User: The glycine cleavage system H protein carries its lipoyl group on an exposed lysine. What makes a better minibinder for the surface around that residue?

Target sequence: MLAPPRTHEHSGATMPSPSTCRYTDSHEWFLPEGDTVKVGITQFAANELTDITFVGMKPAGTAVSSGSSLGEVESVKTTSDIYSVLAGTIVEINAAAANDPSLLNSDPFGKGWLVKLKVSDTTALTRLMDSATYDAKHPVD

Starting binder, 83 residues: GIDPYELYERMRRAAENGASKAELRRIVEDFRRLKKEMGDSGFDLSKLLKGKDTSLPPEERERRRRMLIEMLKNYAEIRRRLQ

Structure prediction before any mutation:
Amino acid sequence: MLAPPRTHEHSGATMPSPSTCRYTDSHEWFLPEGDTVKVGITQFAANELTDITFVGMKPAGTAVSSGSSLGEVESVKTTSDIYSVLAGTIVEINAAAANDPSLLNSDPFGKGWLVKLKVSDTTALTRLMDSATYDAKHPVD
Amino acid sequence: GIDPYELYERMRRAAENGASKAELRRIVEDFRRLKKEMGDSGFDLSKLLKGKDTSLPPEERERRRRMLIEMLKNYAEIRRRLQ
């Protein structure tokens, strides 16, 4: 009996984006958690940015409108704004990600979350892609 | 193009000693332009940062890697001061 080898196809190419999140074409994920919504970037976005070296979110207390920037992420290659589909207020920023931006590369859906929003209307989430649709459009290779 | 060693020194001084917000914004702009110029010339900064560059002699690779790491640390401090 041959044991299955560990190969480079385990590098994330077969890891689906979480089904509990909703996704944008600008590569943000949104996860409702009680009365807040957690926001981050996808593994696809982190891979496209390459080594992420700076995370600068707007401070807690900032009100944002739908489509507004929550802040920016910068890599060795480029800078990218992080947008909110939801109007709301930033109630928490992830200090760990600001102190160690590589968490966005290594654990974008877990430890690499960016902000939590307090929102009164989550209707916009119903227009976002589910994980299957998002992964089909943006395969991680 | 931007001289990386001159920018490194400007960034180091600004992080250590402070600078006006106008100079900090200029440094941010210059560093972003330097990264773009390096990428446009085909140099892979991600590989350099990871120690995986193969385009440079080993001593020069390590010297540039250390300089890049320090530039990134100082850049993050400068960005925090502008927030």
């Amino acid at each position: 009996m041959l044991a299955p080898p560990r190969t480079h196809e385990h590098s994330g190419a077969t890891m689906p984006s979480p089904s509990t999140c909703r996704y944008t074409d600008s590569h943000e994920w949104f996860l409702p958690e009680g009365d807040t919504v957690k926001v981050g970037i996808t593994q696809f976005a982190a891979n496209e940015l390459t080594d992420i070296t700076f995370v600068g979110m707007k401070p807690a207390g900032t009100a944002v409108s739908s489509g507004s920037s929550l802040g920016e992420v910068e890599s060795v290659k480029t800078t990218s704004d992080i947008y909110s589909v939801l109007a709301g207020t930033i109630v928490e920023i992830n200090a760990a990600a600001a102190n160690d931006p590589s968490l966005l590369n290594s654990d974008p859906f877990g430890k690499g979350w960016l902000v939590k929003l307090k929102v009164s209307d989550t209707t916009a989430l119903t227009r976002l892609m589910d994980s299957a649709t998002y992964d089909a459009k943006h395969p991680v290779d | 193009g931007i001289d990386p060693y001159e920018l490194y020194e400007r960034m180091r001084r600004a992080a250590e000693n402070g600078a006006s917000k106008a100079e900090l914004r200029r440094i941010v702009e210059d560093f972003r332009r330097l990264k773009k110029e390096m990428g446009d010339s085909g140099f892979d900064l991600s590989k350099l940062l990871k120690g995986k560059d193969t385009s440079l002699p080993p001593e020069e690779r390590e010297r540039r890697r250390r300089m890049l790491i320090e530039m990134l640390k100082n850049y993050a401090e400068i960005r925090r001061r502008l927030q």

Reply: We can follow substitutions step by step, comparing each variant with the incumbent, the best design so far. All structures and outcomes here come from computation, not from measurement.

User: The binder's Thr54 lies in a loop, with no lasting target contact. Does T54E hurt binding?

Reply: No, predicted binding is essentially unchanged. The glutamate finds no steady partner either, which probably explains why. The starting design remains the incumbent.

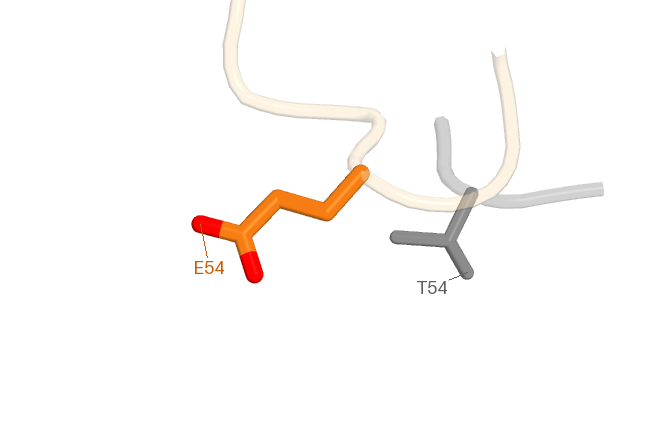
T54E, with the old side chain gray and the new one orange; target residues, blue elsewhere, are too distant to appear. The close-ups each come from a single predicted structure, whose polar contacts are dashed; the text follows the consensus of the predictions, so the two can differ.

User: The binder's Lys50, in helix 3, forms a salt bridge with target Asp51, while Glu77, in helix 4, has no regular target partner. Does K50H/E77I weaken or strengthen the grip?

Reply: It strengthens the predicted grip, and both substitutions are kept. His50 hydrogen-bonds to Asp51 and rests against it, while Ile77 stays off the interface. The ring may fit there better than a flexible lysine, but neither substitution can be credited alone.

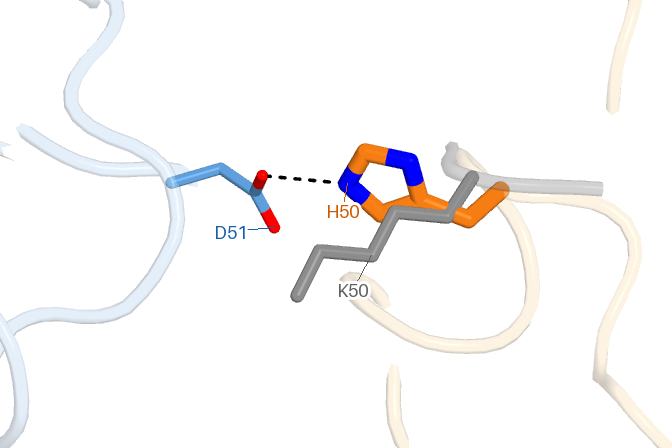
K50H beside target Asp51.

User: In binder helix 2, Lys35 pairs with the target's Glu74, hydrogen-bonds to its Ser75 backbone and leans on its Val76. Any binding penalty from K35Y?

Reply: Yes, a large predicted penalty, so it is dropped. No reliable bound arrangement emerges. Tyrosine cannot supply the salt bridge, and its rigid ring may fit poorly.

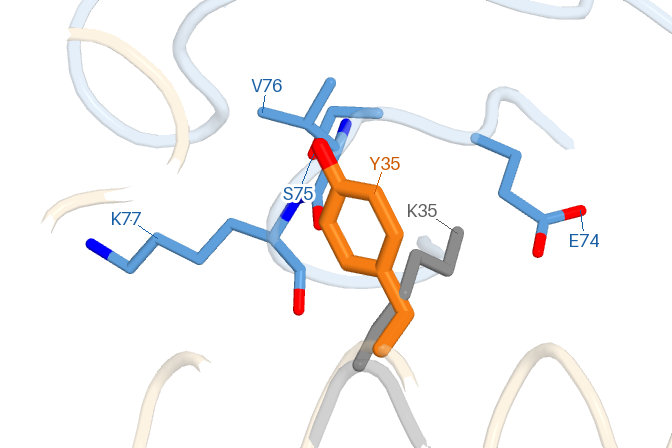
K35Y overlaid on the earlier pose, near target Glu74 through Lys77.

User: Does K35R, replacing that same lysine beside target Glu74, hurt binding?

Reply: No, it helps predicted binding, giving a new incumbent. Arg35 keeps the lysine's contacts, lies against target Lys77 and Thr78, and adds hydrogen bonds to the Thr78 backbone and Thr79. Its guanidinium group probably suits this turn by retaining the charge while donating hydrogen bonds in more directions.

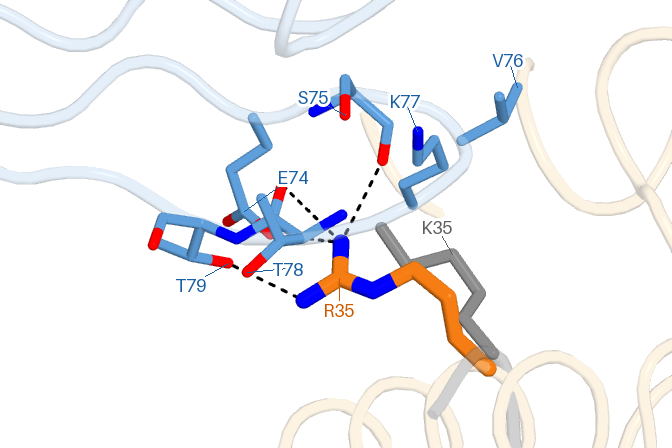
K35R with target Glu74 through Thr79.

User: Binder Arg35 now reaches along the target from Glu74 to Thr79. Does R35W loosen or tighten the hold?

Reply: It loosens the modelled hold greatly, and Arg35 stays. The variant cannot be placed with confidence. Tryptophan's bulk is presumably no replacement for arginine's charge and hydrogen bonding.

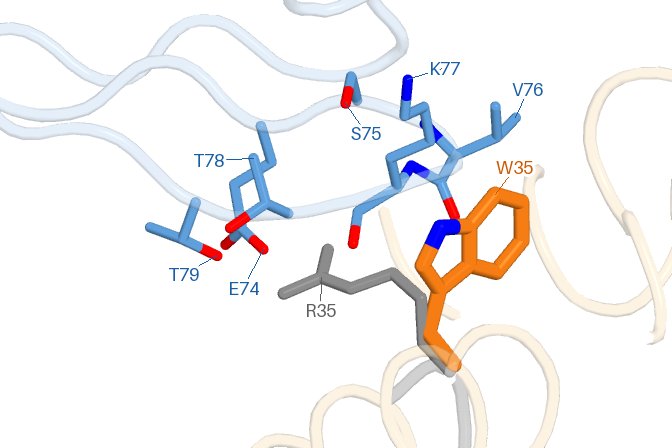
R35W superimposed on the earlier pose, with target Glu74 through Thr79.

User: In binder helix 3, Leu45 grazes target Val76 and Ser46 hydrogen-bonds to target Asp51. Any penalty from L45K/S46A?

Reply: Yes, a severe one is predicted, and neither is kept. The binding geometry becomes uncertain. Putting a charge in a hydrophobic position could be responsible, as could removing the serine hydroxyl; this step cannot separate them.

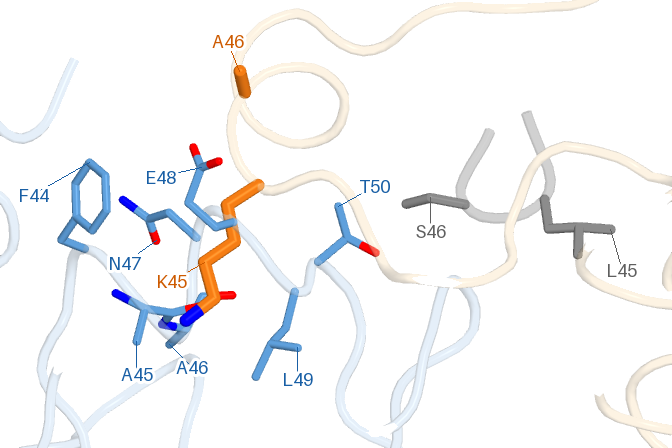
L45K/S46A laid onto the earlier pose, with target Phe44 through Thr50.

User: Does R35F, replacing the binder arginine that bridges to target Glu74, hurt binding?

Reply: Yes, predicted binding suffers badly, so the incumbent stands. The binder shifts, and Phe35 rests only on target Val76. Binder Arg32 loses its bonds to target Glu72 and Thr79, and binder Ser46 its bond to Asp51. This suggests that Arg35 helps position the wider interface.

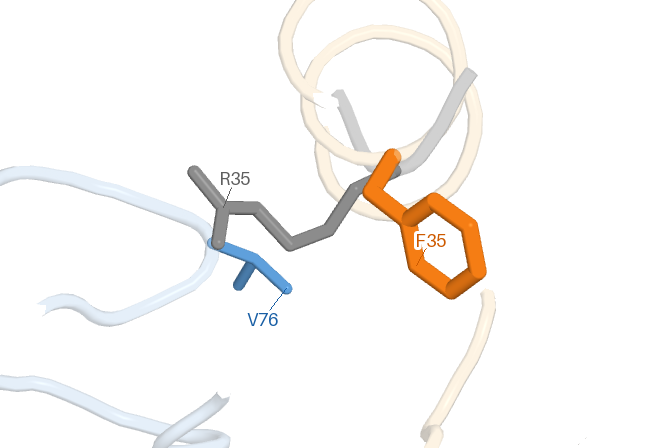
R35F near target Val76, with the old binder laid onto the new pose.

User: Arg79, in binder helix 4, lies against target Phe54 and forms salt bridges with Glu72 and Glu74. Does R79V weaken or strengthen the grip?

Reply: It sharply weakens the predicted grip and is discarded. Val79 still meets Phe54, but the salt bridges vanish, as does binder Arg80's hydrogen bond to the target's Val55 backbone. Hydrophobic contact alone seems insufficient beside these glutamates.

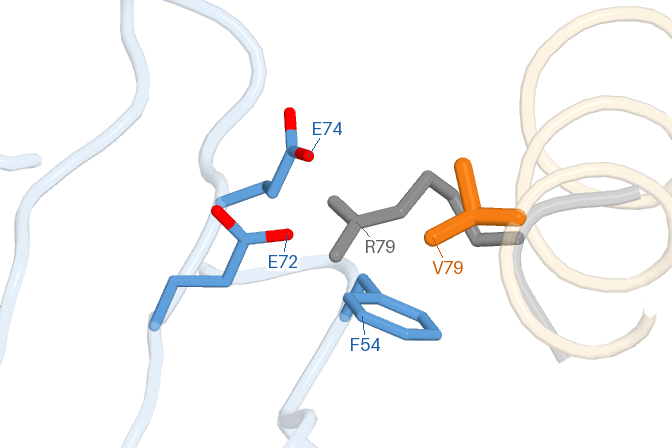
R79V with target Phe54, Glu72 and Glu74.

User: Leu49, in binder helix 3, sits against target Asp51. Is there a cost to L49V?

Reply: Yes, a heavy computed cost, so Leu49 stays. Val49 only brushes Asp51 and Val76. Binder Ser46 trades its Asp51 hydrogen bond for contact with target Thr50, binder Leu72 moves from Thr53 to Val76, and binder Gln83 meets Phe54. The shorter side chain probably seats the helix less well, despite those new contacts.

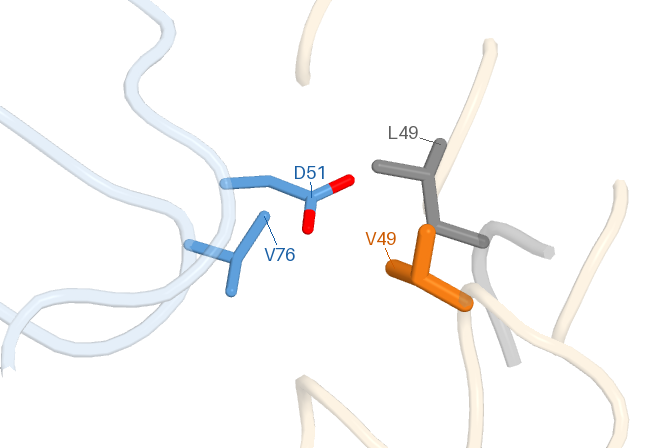
L49V with target Asp51 and Val76.

User: Does L49G, removing that side chain from beside target Asp51 altogether, hurt binding?

Reply: Yes, predicted binding falls steeply, and it is rejected. Gly49 makes no stable target contact. Binder Gln83 again reaches Phe54, and Ser46 again loses Asp51. Leucine's bulk may support that neighboring hydrogen bond, and glycine may also destabilize the helix.

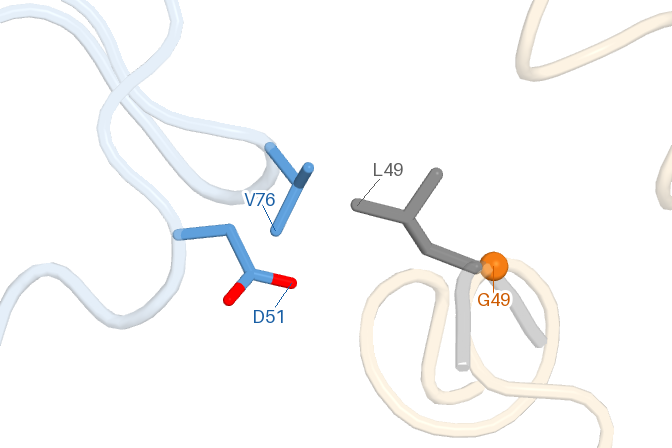
L49G with target Asp51 and Val76.

User: R35N puts a small polar residue where the binder's arginine spans target Glu74 to Thr79. Is the hold weaker or stronger?

Reply: Far weaker in the prediction, so Arg35 remains. Asn35 contacts only Val76. Binder Arg32 loses its Glu72 salt bridge and Thr79 hydrogen bond, and binder His50 no longer nestles against Asp51. Polarity without length or charge appears inadequate.

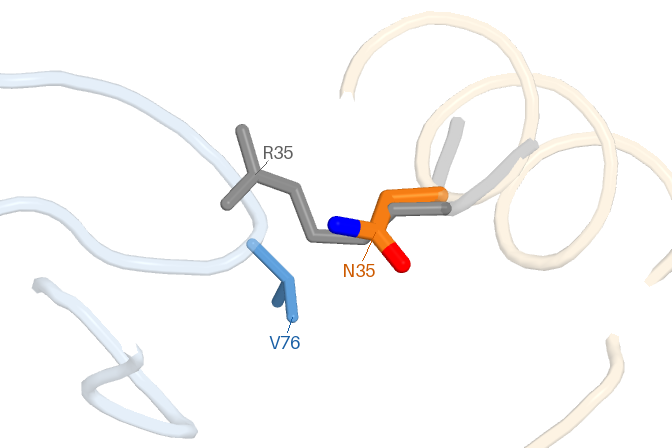
R35N beside target Val76, with the old binder superimposed on the new pose.

User: Leu72, in binder helix 4, rests on target Thr53. Any binding penalty from L72Y?

Reply: Yes, a large one is expected, and Leu72 is retained. Tyr72 keeps Thr53, touches Val76 and hydrogen-bonds to its backbone, but binder Leu49 slips from Asp51 to Val76. The larger ring may disturb nearby packing by more than its new bond repays.

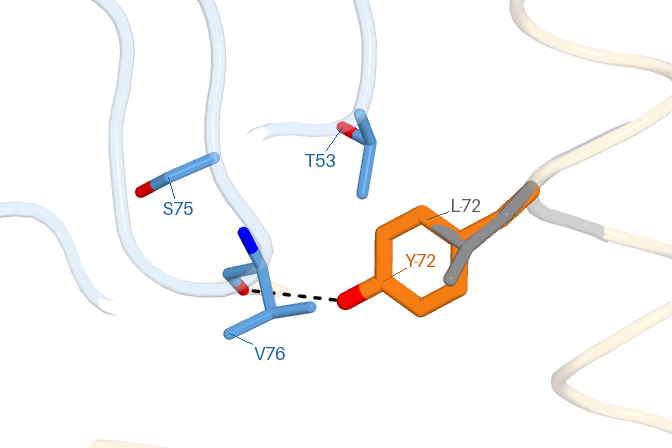
L72Y with target Thr53, Ser75 and Val76.

User: Binder Arg80, also in helix 4, touches target Phe54 and hydrogen-bonds to the Val55 backbone. Does R80D hurt binding?

Reply: Yes, it hurts predicted binding and is not kept. Asp80 merely skims Phe54. Aspartate is short and cannot donate that hydrogen bond, and its negative charge probably suits this acidic surface poorly.

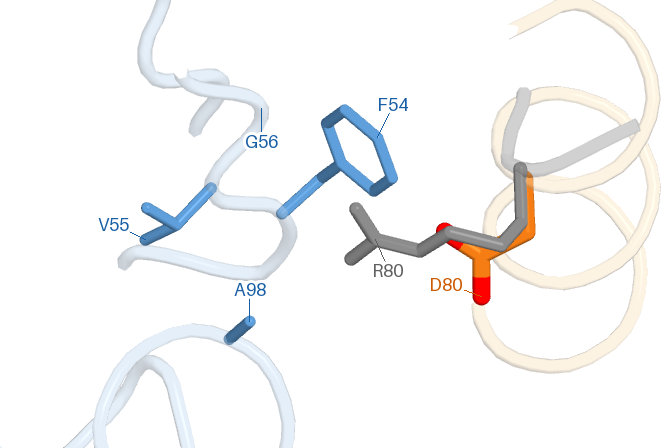
R80D with target Phe54, Val55, Gly56 and Ala98.

User: Tyr75, in binder helix 4, lies against and hydrogen-bonds to target Glu74, Arg35's salt bridge partner. Does R35Y/Y75K weaken or strengthen the grip?

Reply: It greatly weakens the computed grip, leaving the incumbent in place. There is no trustworthy pose to inspect. Tyrosine at position 35 is already damaging alone, so the effect of Y75K remains unknown.

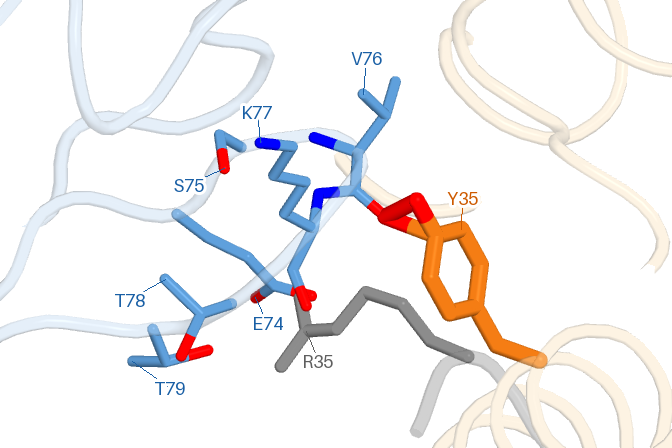
R35Y with target Glu74 through Thr79.

User: Gly39, in binder helix 2, has no persistent target contact. Any penalty from G39V?

Reply: None; it is a predicted bonus, and this variant becomes the incumbent. Val39 lightly touches target Val76 and Lys77. Such faint contacts hardly explain the gain, though replacing glycine might also steady the helix.

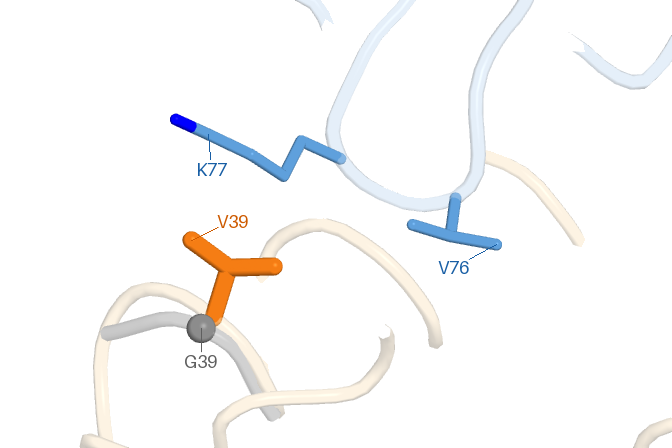
G39V with target Val76 and Lys77.

User: Binder Arg35 grips the target from Glu74 to Thr79, and binder Leu72 meets Thr53. Does R35Q/L72H hurt binding?

Reply: Yes, modelled binding is far worse, and both are dropped. Gln35 scarcely reaches Val76, while His72 still meets Thr53. Binder Arg32 loses Glu72 and Thr79. That resembles other Arg35 replacements, although His72 may contribute.

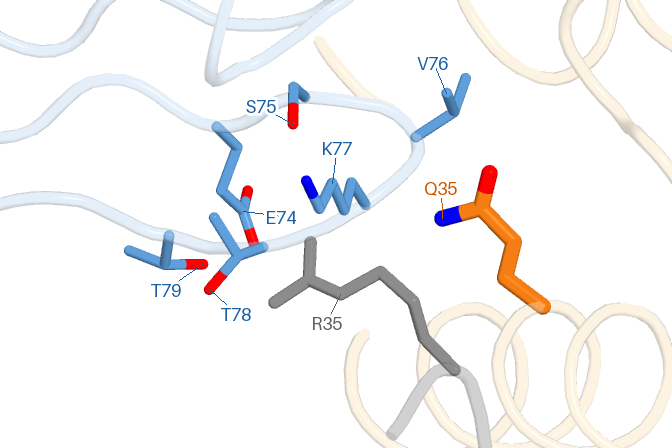
R35Q with target Glu74 through Thr79.

User: Which design is best overall?

Reply: The one carrying K35R/G39V/K50H/E77I. It is predicted to bind far better than the start, with a confidently modelled interface.

Its sequence: GIDPYELYERMRRAAENGASKAELRRIVEDFRRLRKEMVDSGFDLSKLLHGKDTSLPPEERERRRRMLIEMLKNYAIIRRRLQ

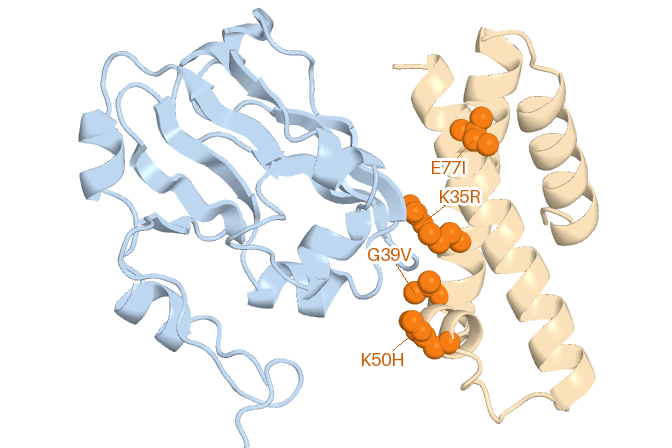
The final complex, with the target pale blue, the binder pale orange and side chains that differ from the start as orange spheres.

User: What does this target want from a binder?

Reply: The predictions favor long, positive side chains around the target's Glu72 and Glu74. Binder Arg32 and Arg79 pair with those glutamates, Tyr75 hydrogen-bonds to Glu74, and Arg35 links Glu74 to the turn carrying target Lys77. Binder Arg80 joins Arg79 against target Phe54 and donates a hydrogen bond to the target backbone, at Ala98 in the final model.

Around target Asp51, the favored arrangement has binder Ser46 and His50 as hydrogen-bond partners, with a full-sized leucine at position 49. His50's benefit is seen only together with Ile77. Binder Leu45 and Leu72 supply nonpolar contact with target Val76 and Thr53, respectively, and valine is preferred to glycine at binder position 39.

The predictions disfavor aromatic or neutral polar residues at binder position 35, a smaller residue at 49, tyrosine at 72, valine at 79, aspartate at 80, and L45K/S46A as a pair. They also caution against judging a substitution by the contacts it adds, since these can come at the expense of its neighbors' contacts.